The target was an SMI1/KNR4 family protein from Mycobacteroides abscessus.

Target sequence: MSGVLEEFGAYIRNDISGYTTELINADELTDAEREKLPPAWLDVLRHNGSETVQAAIQAWQSCMPDKFPEFLAGLAQNGIGVHLARCIRPEPETSHLVLVYAFDNADLYPARFHYRLGFLPNTDTELPDYWPNMPVELQAFYRKLHDGFLDEIGAAPGGLERVANFWPLGKEGPDPADVIYIARDSNGNKYELPEAQWPDLTKLIPVCRNRGRARILIDILRPAPEAAWEWWDGDLEAVPALWPDLDLWLVRLFDIRS

Starting minibinder: MEKLIRLIYRLEDVASSDDEFYDVIDAYAKRLDESDDPDDFEILDELFEELSEMMEEHLGEDTADEFEEEVDKMTEEEKEKFLKWFKRQFGR

Predicted complex (target, then binder):
């Protein structure tokens, strides 16, 4: 695969976010790096061109079946490839292995391409104590495919957070009394929640973010929560369905649907 | 418009440690979200003025001039595309 992938490789190398991202072949890896590659990445990387996109979709479906129908449809429609890359910061020199999800979408960008980064899965034994309460599909994704799925490595990436950034809202966050707690009725009208219904902010874990400071949070007091909260600038809104909300945010944040 | 967005990313990179960039971004994203006009170019023009000031402070006068030049070139269609992009990236 040469033409489109070569053009994308040149495009991505010119990232100005403080990192340089270079597409690489698996045979360019050191022995230590090659040992880090999980089976799911090897399954993707043995394909070429657009077949890597289908392999990546299957990897997502294996971890999180039926949880991201709109995002994965957009990836199928707009993805040009999923490729191994090294993200390098020159000082201090830091290197990450990532899968780069490349998109050919000019609707919202004057440039032909954009991309998203999937980081190496988290195989560390130092996962948070509440990890067993996470939805099993997220547990599988983070352990097998990506510890974070973000729009870039530099400043303020949007997407699925890395576990290291699962910082509870209330740990260093706002006074609960300063937060506006919101829900919506069946007609979509906002109303404020009574104090008896406020969540414990120290138990709300950010699993997704936009490029700003908005977050989707889950309540870790409940095993495998099906609901969520959305945080933005002092407002905390109850969200009845976690997975459709995550799907919507990935689609909107990554601009992969026409 | 790609050059414009790349200048904004350069600003984000140098300003991220002191929250100044995100305070501005969140304020304007919220104003745009609450606006009844989906193509509220007045709010957008205010955002561009704030970004230009931050670029001069953090990246120097030449970069701020370059950004202003790119903004001045924008057609109405390009402003509409920028608003759609901005709301998708920084809105809720």
């Amino acid at each position: 695969m040469s033409g489109v992938l070569e053009e994308f490789g040149a495009y991505i190398r010119n990232d100005i976010s403080g990192y340089t991202t270079e597409l690489i072949n698996a045979d360019e890896l050191t022995d230590a790096e090659r040992e880090k590659l999980p089976p799911a990445w090897l399954d993707v990387l043995r394909h070429n061109g657009s077949e890597t996109v289908q392999a990546a979709i299957q990897a997502w479906q294996s971890c999180m079946p039926d949880k991201f129908p709109e995002f994965l449809a957009g990836l199928a429609q707009n993805g040009i490839g999923v490729h191994l890359a090294r993200c390098i910061r020159p000082e201090p020199e830091t290197s990450h292995l990532v899968l780069v999800y490349a998109f050919d979408n000019a609707d919202l960008y004057p440039a032909r391409f954009h991309y998203r980064l999937g980081f190496l899965p988290n195989t560390d034994t130092e996962l948070p104590d509440y990890w067993p309460n996470m939805p099993v599909e997220l547990q599988a994704f983070y352990r097998k495919l990506h510890d974070g799925f973000l729009d870039e490595i530099g400043a303020a990436p949007g997407g699925l957070e890395r576990v290291a950034n699962f910082w509870p809202l209330g740990k260093e966050g706002p006074d609960p009394a300063d937060v506006i707690y919101i829900a919506r009725d069946s007609n979509g009208n906002k109303y404020e929640l009574p104090e008896a219904q406020w969540p414990d902010l120290t138990k709300l874990i950010p699993v997704c973010r936009n490029r700003g400071r908005a977050r989707i949070l889950i309540d870790i007091l409940r095993p495998a929560p099906e609901a969520a909260w959305e945080w933005w600038d002092g407002d905390l809104e109850a969200v009845p369905a976690l997975w459709p909300d995550l799907d919507l945010w990935l689609v909107r944040l990554f601009d992969i649907r026409s | 418009m790609e050059k414009l967005i790349r200048l904004i990313y350069r600003l984000e990179d140098v300003a991220s440690s002191d929250d100044e960039f995100y305070d501005v971004i969140d304020a304007y994203a919220k104003r745009l979200d609450e606006s009844d006009d989906p193509d509220d170019f007045e709010i957008l023009d205010e955002l561009f003025e704030e970004l230009s000031e931050m670029m001069e402070e953090h990246l120097g006068e030449d970069t701020a001039d370059e950004f202003e030049e790119e903004v001045d070139k924008m057609t109405e269609e390009e402003k509409e595309k920028f608003l759609k992009w901005f709301k998708r990236q920084f809105g809720r």

Nothing here was measured; every structure and every effect on binding is a prediction.

The first candidate was R10->I + F90->D. The binder's R10, in helix 1, grazed target I16, while F90, in helix 5, rested against target R211 and hydrogen-bonded through its backbone to N210. After these mutations, predicted affinity was far lower, so the starting design remained the template, the best design so far. No reliable pose emerged. Replacing an aromatic ring with a charge may have hurt, but the two effects could not be separated.

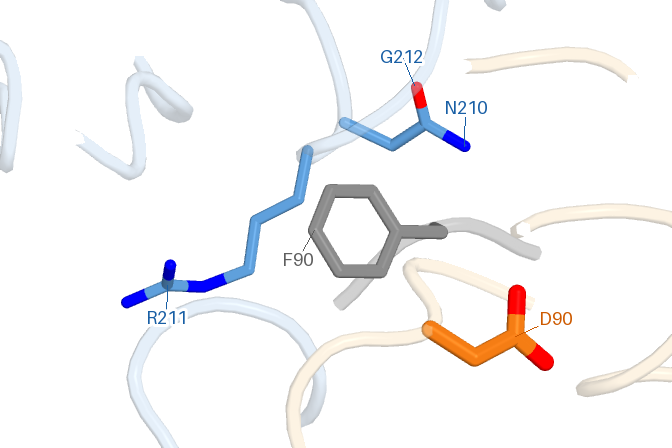
F90->D near target N210, R211 and G212, with the old side chain gray, the new one orange and target residues blue. In every panel, a dashed line is a polar contact in that particular model; the description keeps to bonds found in a majority of the models.

Y9->L + F90->I replaced two binder rings that leaned on target R211; Y9, in helix 1, also met target I16. This candidate was predicted to underperform the template. L9 only brushed R211, and I90 kept just the backbone bond to target N210. Flat rings probably suited the arginine better than branched side chains.

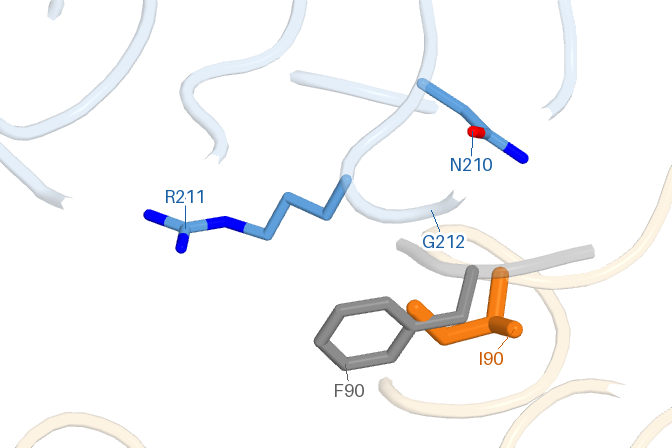
F90->I beside target N210, R211 and G212.

R88->E + R92->E reversed two charges near the binder's C-terminus. R88 had formed a salt bridge with target D255, while R92 paired with target E230 and E237 and touched W232. The mutations made the binder far less potent in the prediction. It had no dependable pose, plausibly because acids now faced an acidic surface.

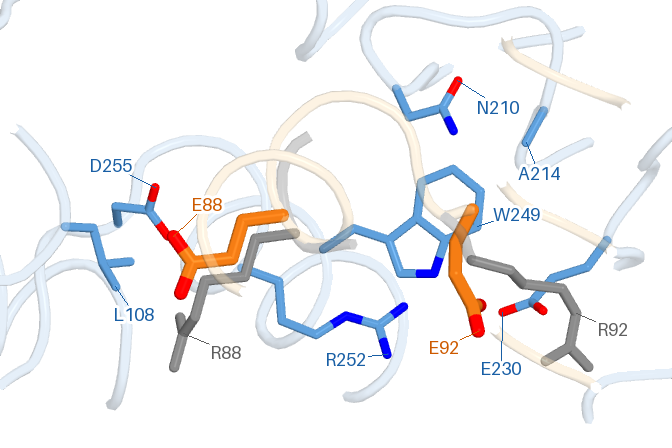
R88->E + R92->E laid onto the template's pose, near target E230, W249, R252 and D255.

Next came D23->E + F90->I. The binder's D23, in helix 2, formed a salt bridge with target R213, and F90 lay against target R211. The binder with this pair was predicted to fall far short of the template. I90 retained its contacts, but E23 hardly touched R213, suggesting that the longer acid fitted this salt bridge poorly.

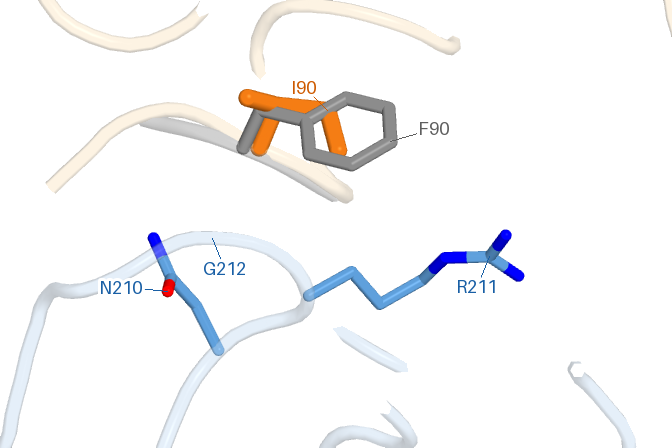
F90->I with target N210, R211 and G212.

Y9->W + D26->W enlarged the binder's ring beside target I16 and R211 and replaced a helix 2 acid paired with target R213. Carrying both, the binder trailed the template in modelled binding. W9 kept R211 but lost I16. W26 lay against target G212 and R213 and bonded to R211's backbone, while binder Q89 stopped packing against R211. The added bulk apparently could not make up for the lost salt bridge and packing.

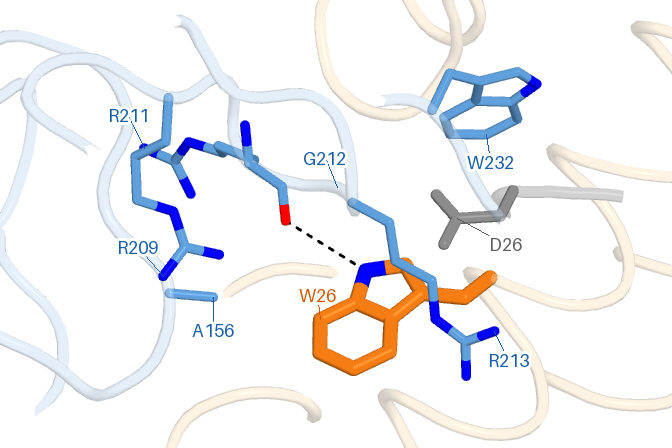
D26->W among target R211, G212, R213 and W232.

R6->H + F90->M changed the binder's helix 1 arginine, which hydrogen-bonded to the backbone of target N14, and again the ring against target R211. Afterward, computed affinity was lower. H6 traded the N14 bond for contact with target I16, while M90 kept phenylalanine's partners. Either the lost bond or the lost ring could have mattered.

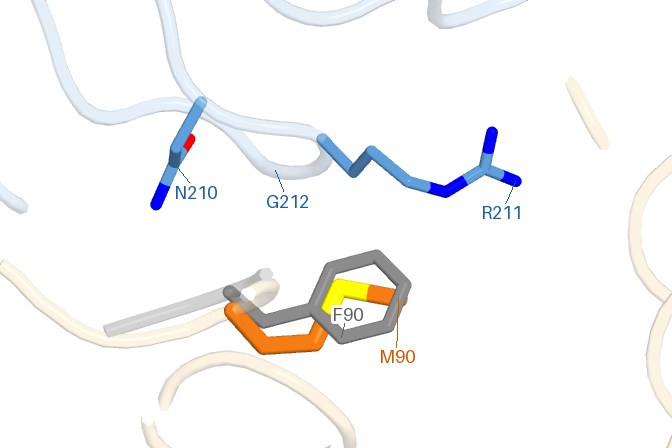
F90->M next to target N210, R211 and G212.

D19->G + Q89->H altered a binder loop residue that skimmed target R213, and a helix 5 glutamine that hydrogen-bonded to target R211, L253 and D255. This candidate was predicted to perform about like the template and was not kept. G19 still skimmed R213. H89 held the R211 and D255 bonds and lost the one to L253, while binder R88 gained a bond to target V251's backbone, perhaps an even trade.

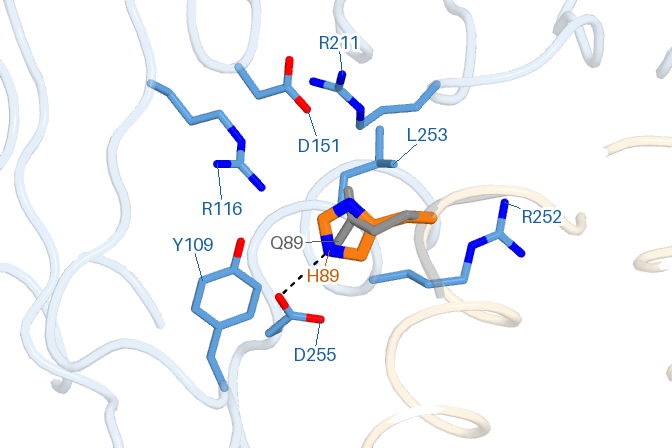
Q89->H surrounded by target R211, R252, L253 and D255.

In M1->L + R6->L, leucines replaced the binder's first residue, lightly touching target P110, and the arginine bonded to target N14. They left predicted potency about the same, and the template stayed. L1 settled against P110, while L6 only grazed target I16. The N14 bond seemed dispensable, or else the new packing offset its loss.

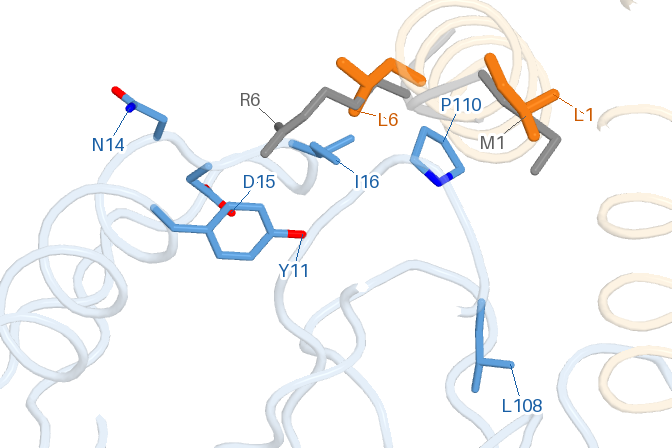
M1->L + R6->L near target N14, I16 and P110.

I5->V + K84->R changed a helix 1 residue that just reached target Y109 and a helix 5 lysine with no consistent target contact. The binder with these mutations was predicted to outbind the template and took its place. V5 nestled against target P110, while R84 sat near the like charge of target R257. The smaller valine may have fitted better; the contacts offered no explanation for any benefit from R84.

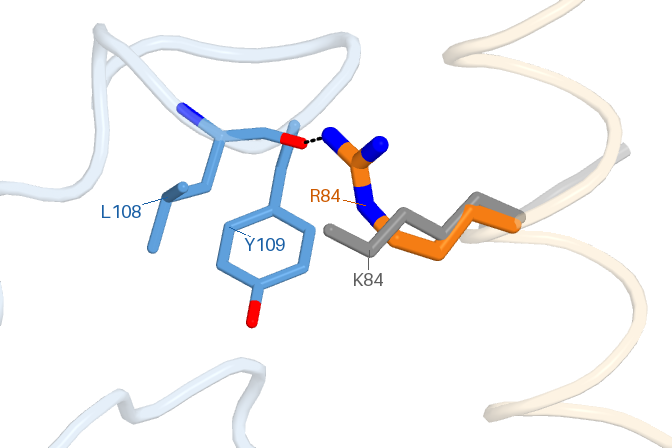
K84->R with target L108 and Y109.

On this new template came E2->S + D26->E. The binder's E2, in the N-terminal loop, touched target A111; D26 paired with target R213, hydrogen-bonded to W232 and lay near D233. Carrying both, the binder outperformed the template in predicted binding, and both were carried forward. S2 tucked against target Y109 and P110, making a backbone-to-backbone bond with P110. E26 lost the W232 bond but kept the salt bridge, packed against R213 and bonded to its backbone. Binder K81 and R84 also engaged target D107. A smaller residue at 2 and a longer reach at 26 may both have helped.

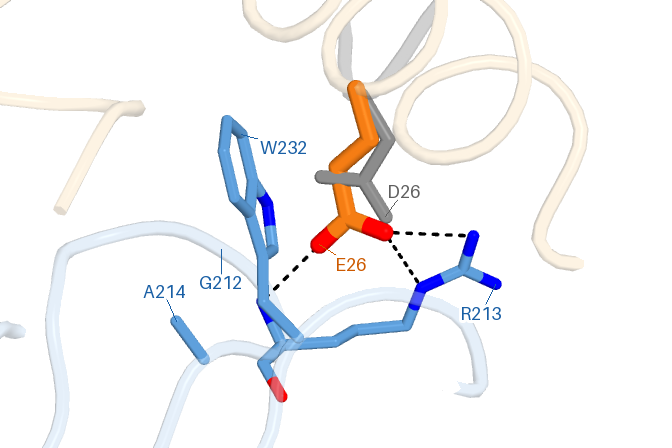
D26->E beside target G212, R213, A214 and W232.

S2->E + Y9->D restored glutamate in place of the serine at target Y109 and P110, and removed a ring now touching target I16, I153 and R211. After these mutations, predicted affinity was lower. E2 contacted target Y11 and A111 but lacked the P110 bond, and binder R84 lost its salt bridge to target D107. D9 paired with R211, which probably could not repay the lost packing.

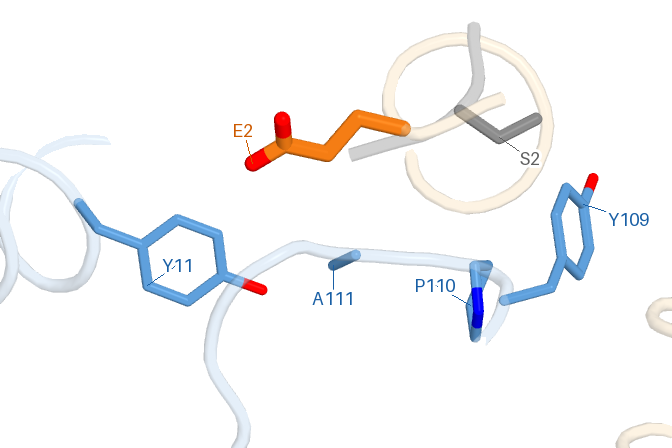
S2->E near target Y11, Y109, P110 and A111.

L4->D + F90->E put acids at a helix 1 position without lasting target contact and at the binder's ring against target R211. This candidate was predicted to underperform the template by a wide margin. It could not be placed reliably, echoing the earlier acid at 90, though aspartate might also have destabilized helix 1.

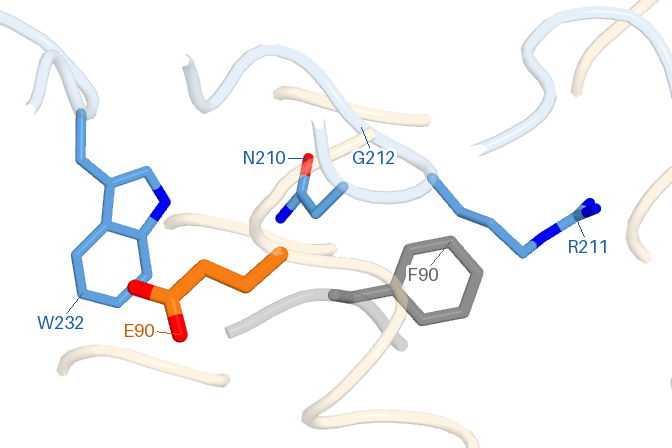
F90->E laid onto the template's pose, with target N210, R211, G212 and W232.

R6->K + R88->G changed two binder arginines: R6 now only brushed target N14 and I16, while R88 lay against target R252 and paired with D255. The mutations made the binder neither clearly more nor less potent in the prediction, and were not kept. K6 grazed I16. The D255 salt bridge and the binder's bonds to target D107 disappeared, but the backbones of binder G88 and G91 bonded to R252, possibly compensating.

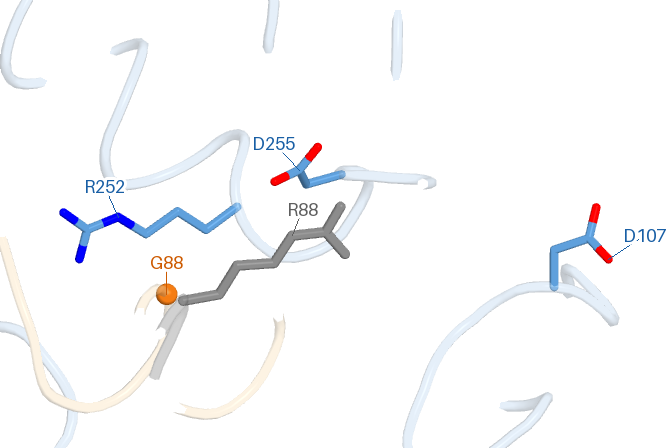
R88->G with target D107, R252 and D255.

S2->M + E26->R enlarged the binder's serine at target Y109 and P110 and reversed the charge facing target R213. The binder with this pair fell far below the template in predicted binding. M2 touched only target A111. R26 paired with target D233 and met W232, but sat close to R213, which also lost its salt bridge to binder D23. Charge repulsion and the lost P110 bond were likely contributors.

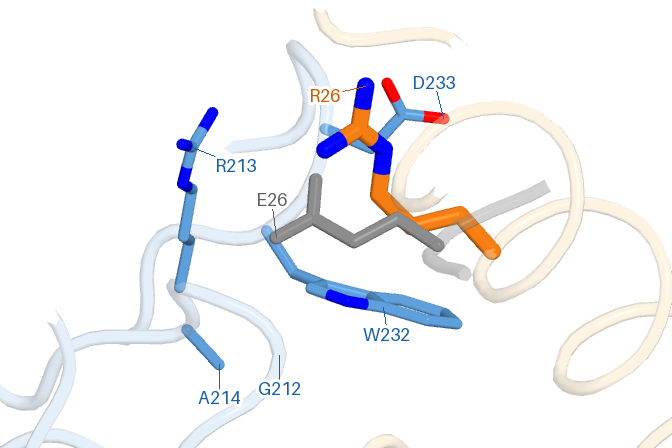
E26->R among target G212, R213, W232 and D233.

The best design overall carried E2->S + I5->V + D26->E + K84->R. It had a confidently modelled interface and was predicted to bind far better than the start.

Final sequence: MSKLVRLIYRLEDVASSDDEFYDVIEAYAKRLDESDDPDDFEILDELFEELSEMMEEHLGEDTADEFEEEVDKMTEEEKEKFLRWFKRQFGR

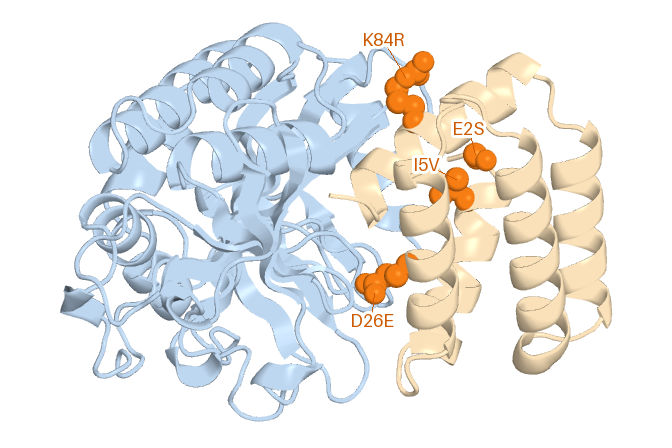
The final complex, with the target pale blue, the binder pale orange and side chains that differ from the start as orange spheres.

Because the mutations came in pairs, lessons about single positions remained inferences. The predictions favored aromatic rings at binder 9 and 90, specifically tyrosine and phenylalanine, against target R211. Around target R213 they favored acids, with aspartate at binder 23 and glutamate at 26. At the target's Y109 and P110 loop they preferred compact residues, serine at binder 2 and valine at 5, with binder R84 reaching nearby D107. Binder K30 and R92 supplied positive charge to the acids around target W232, though K30 was never varied.

Binder positions 1, 6, 19, 88 and 89 tolerated some substitutions. The predictions argued against acids at 90 or at 88 and 92 together, a positive charge at 26, long side chains at 2, and giving up the rings at 9 and 90.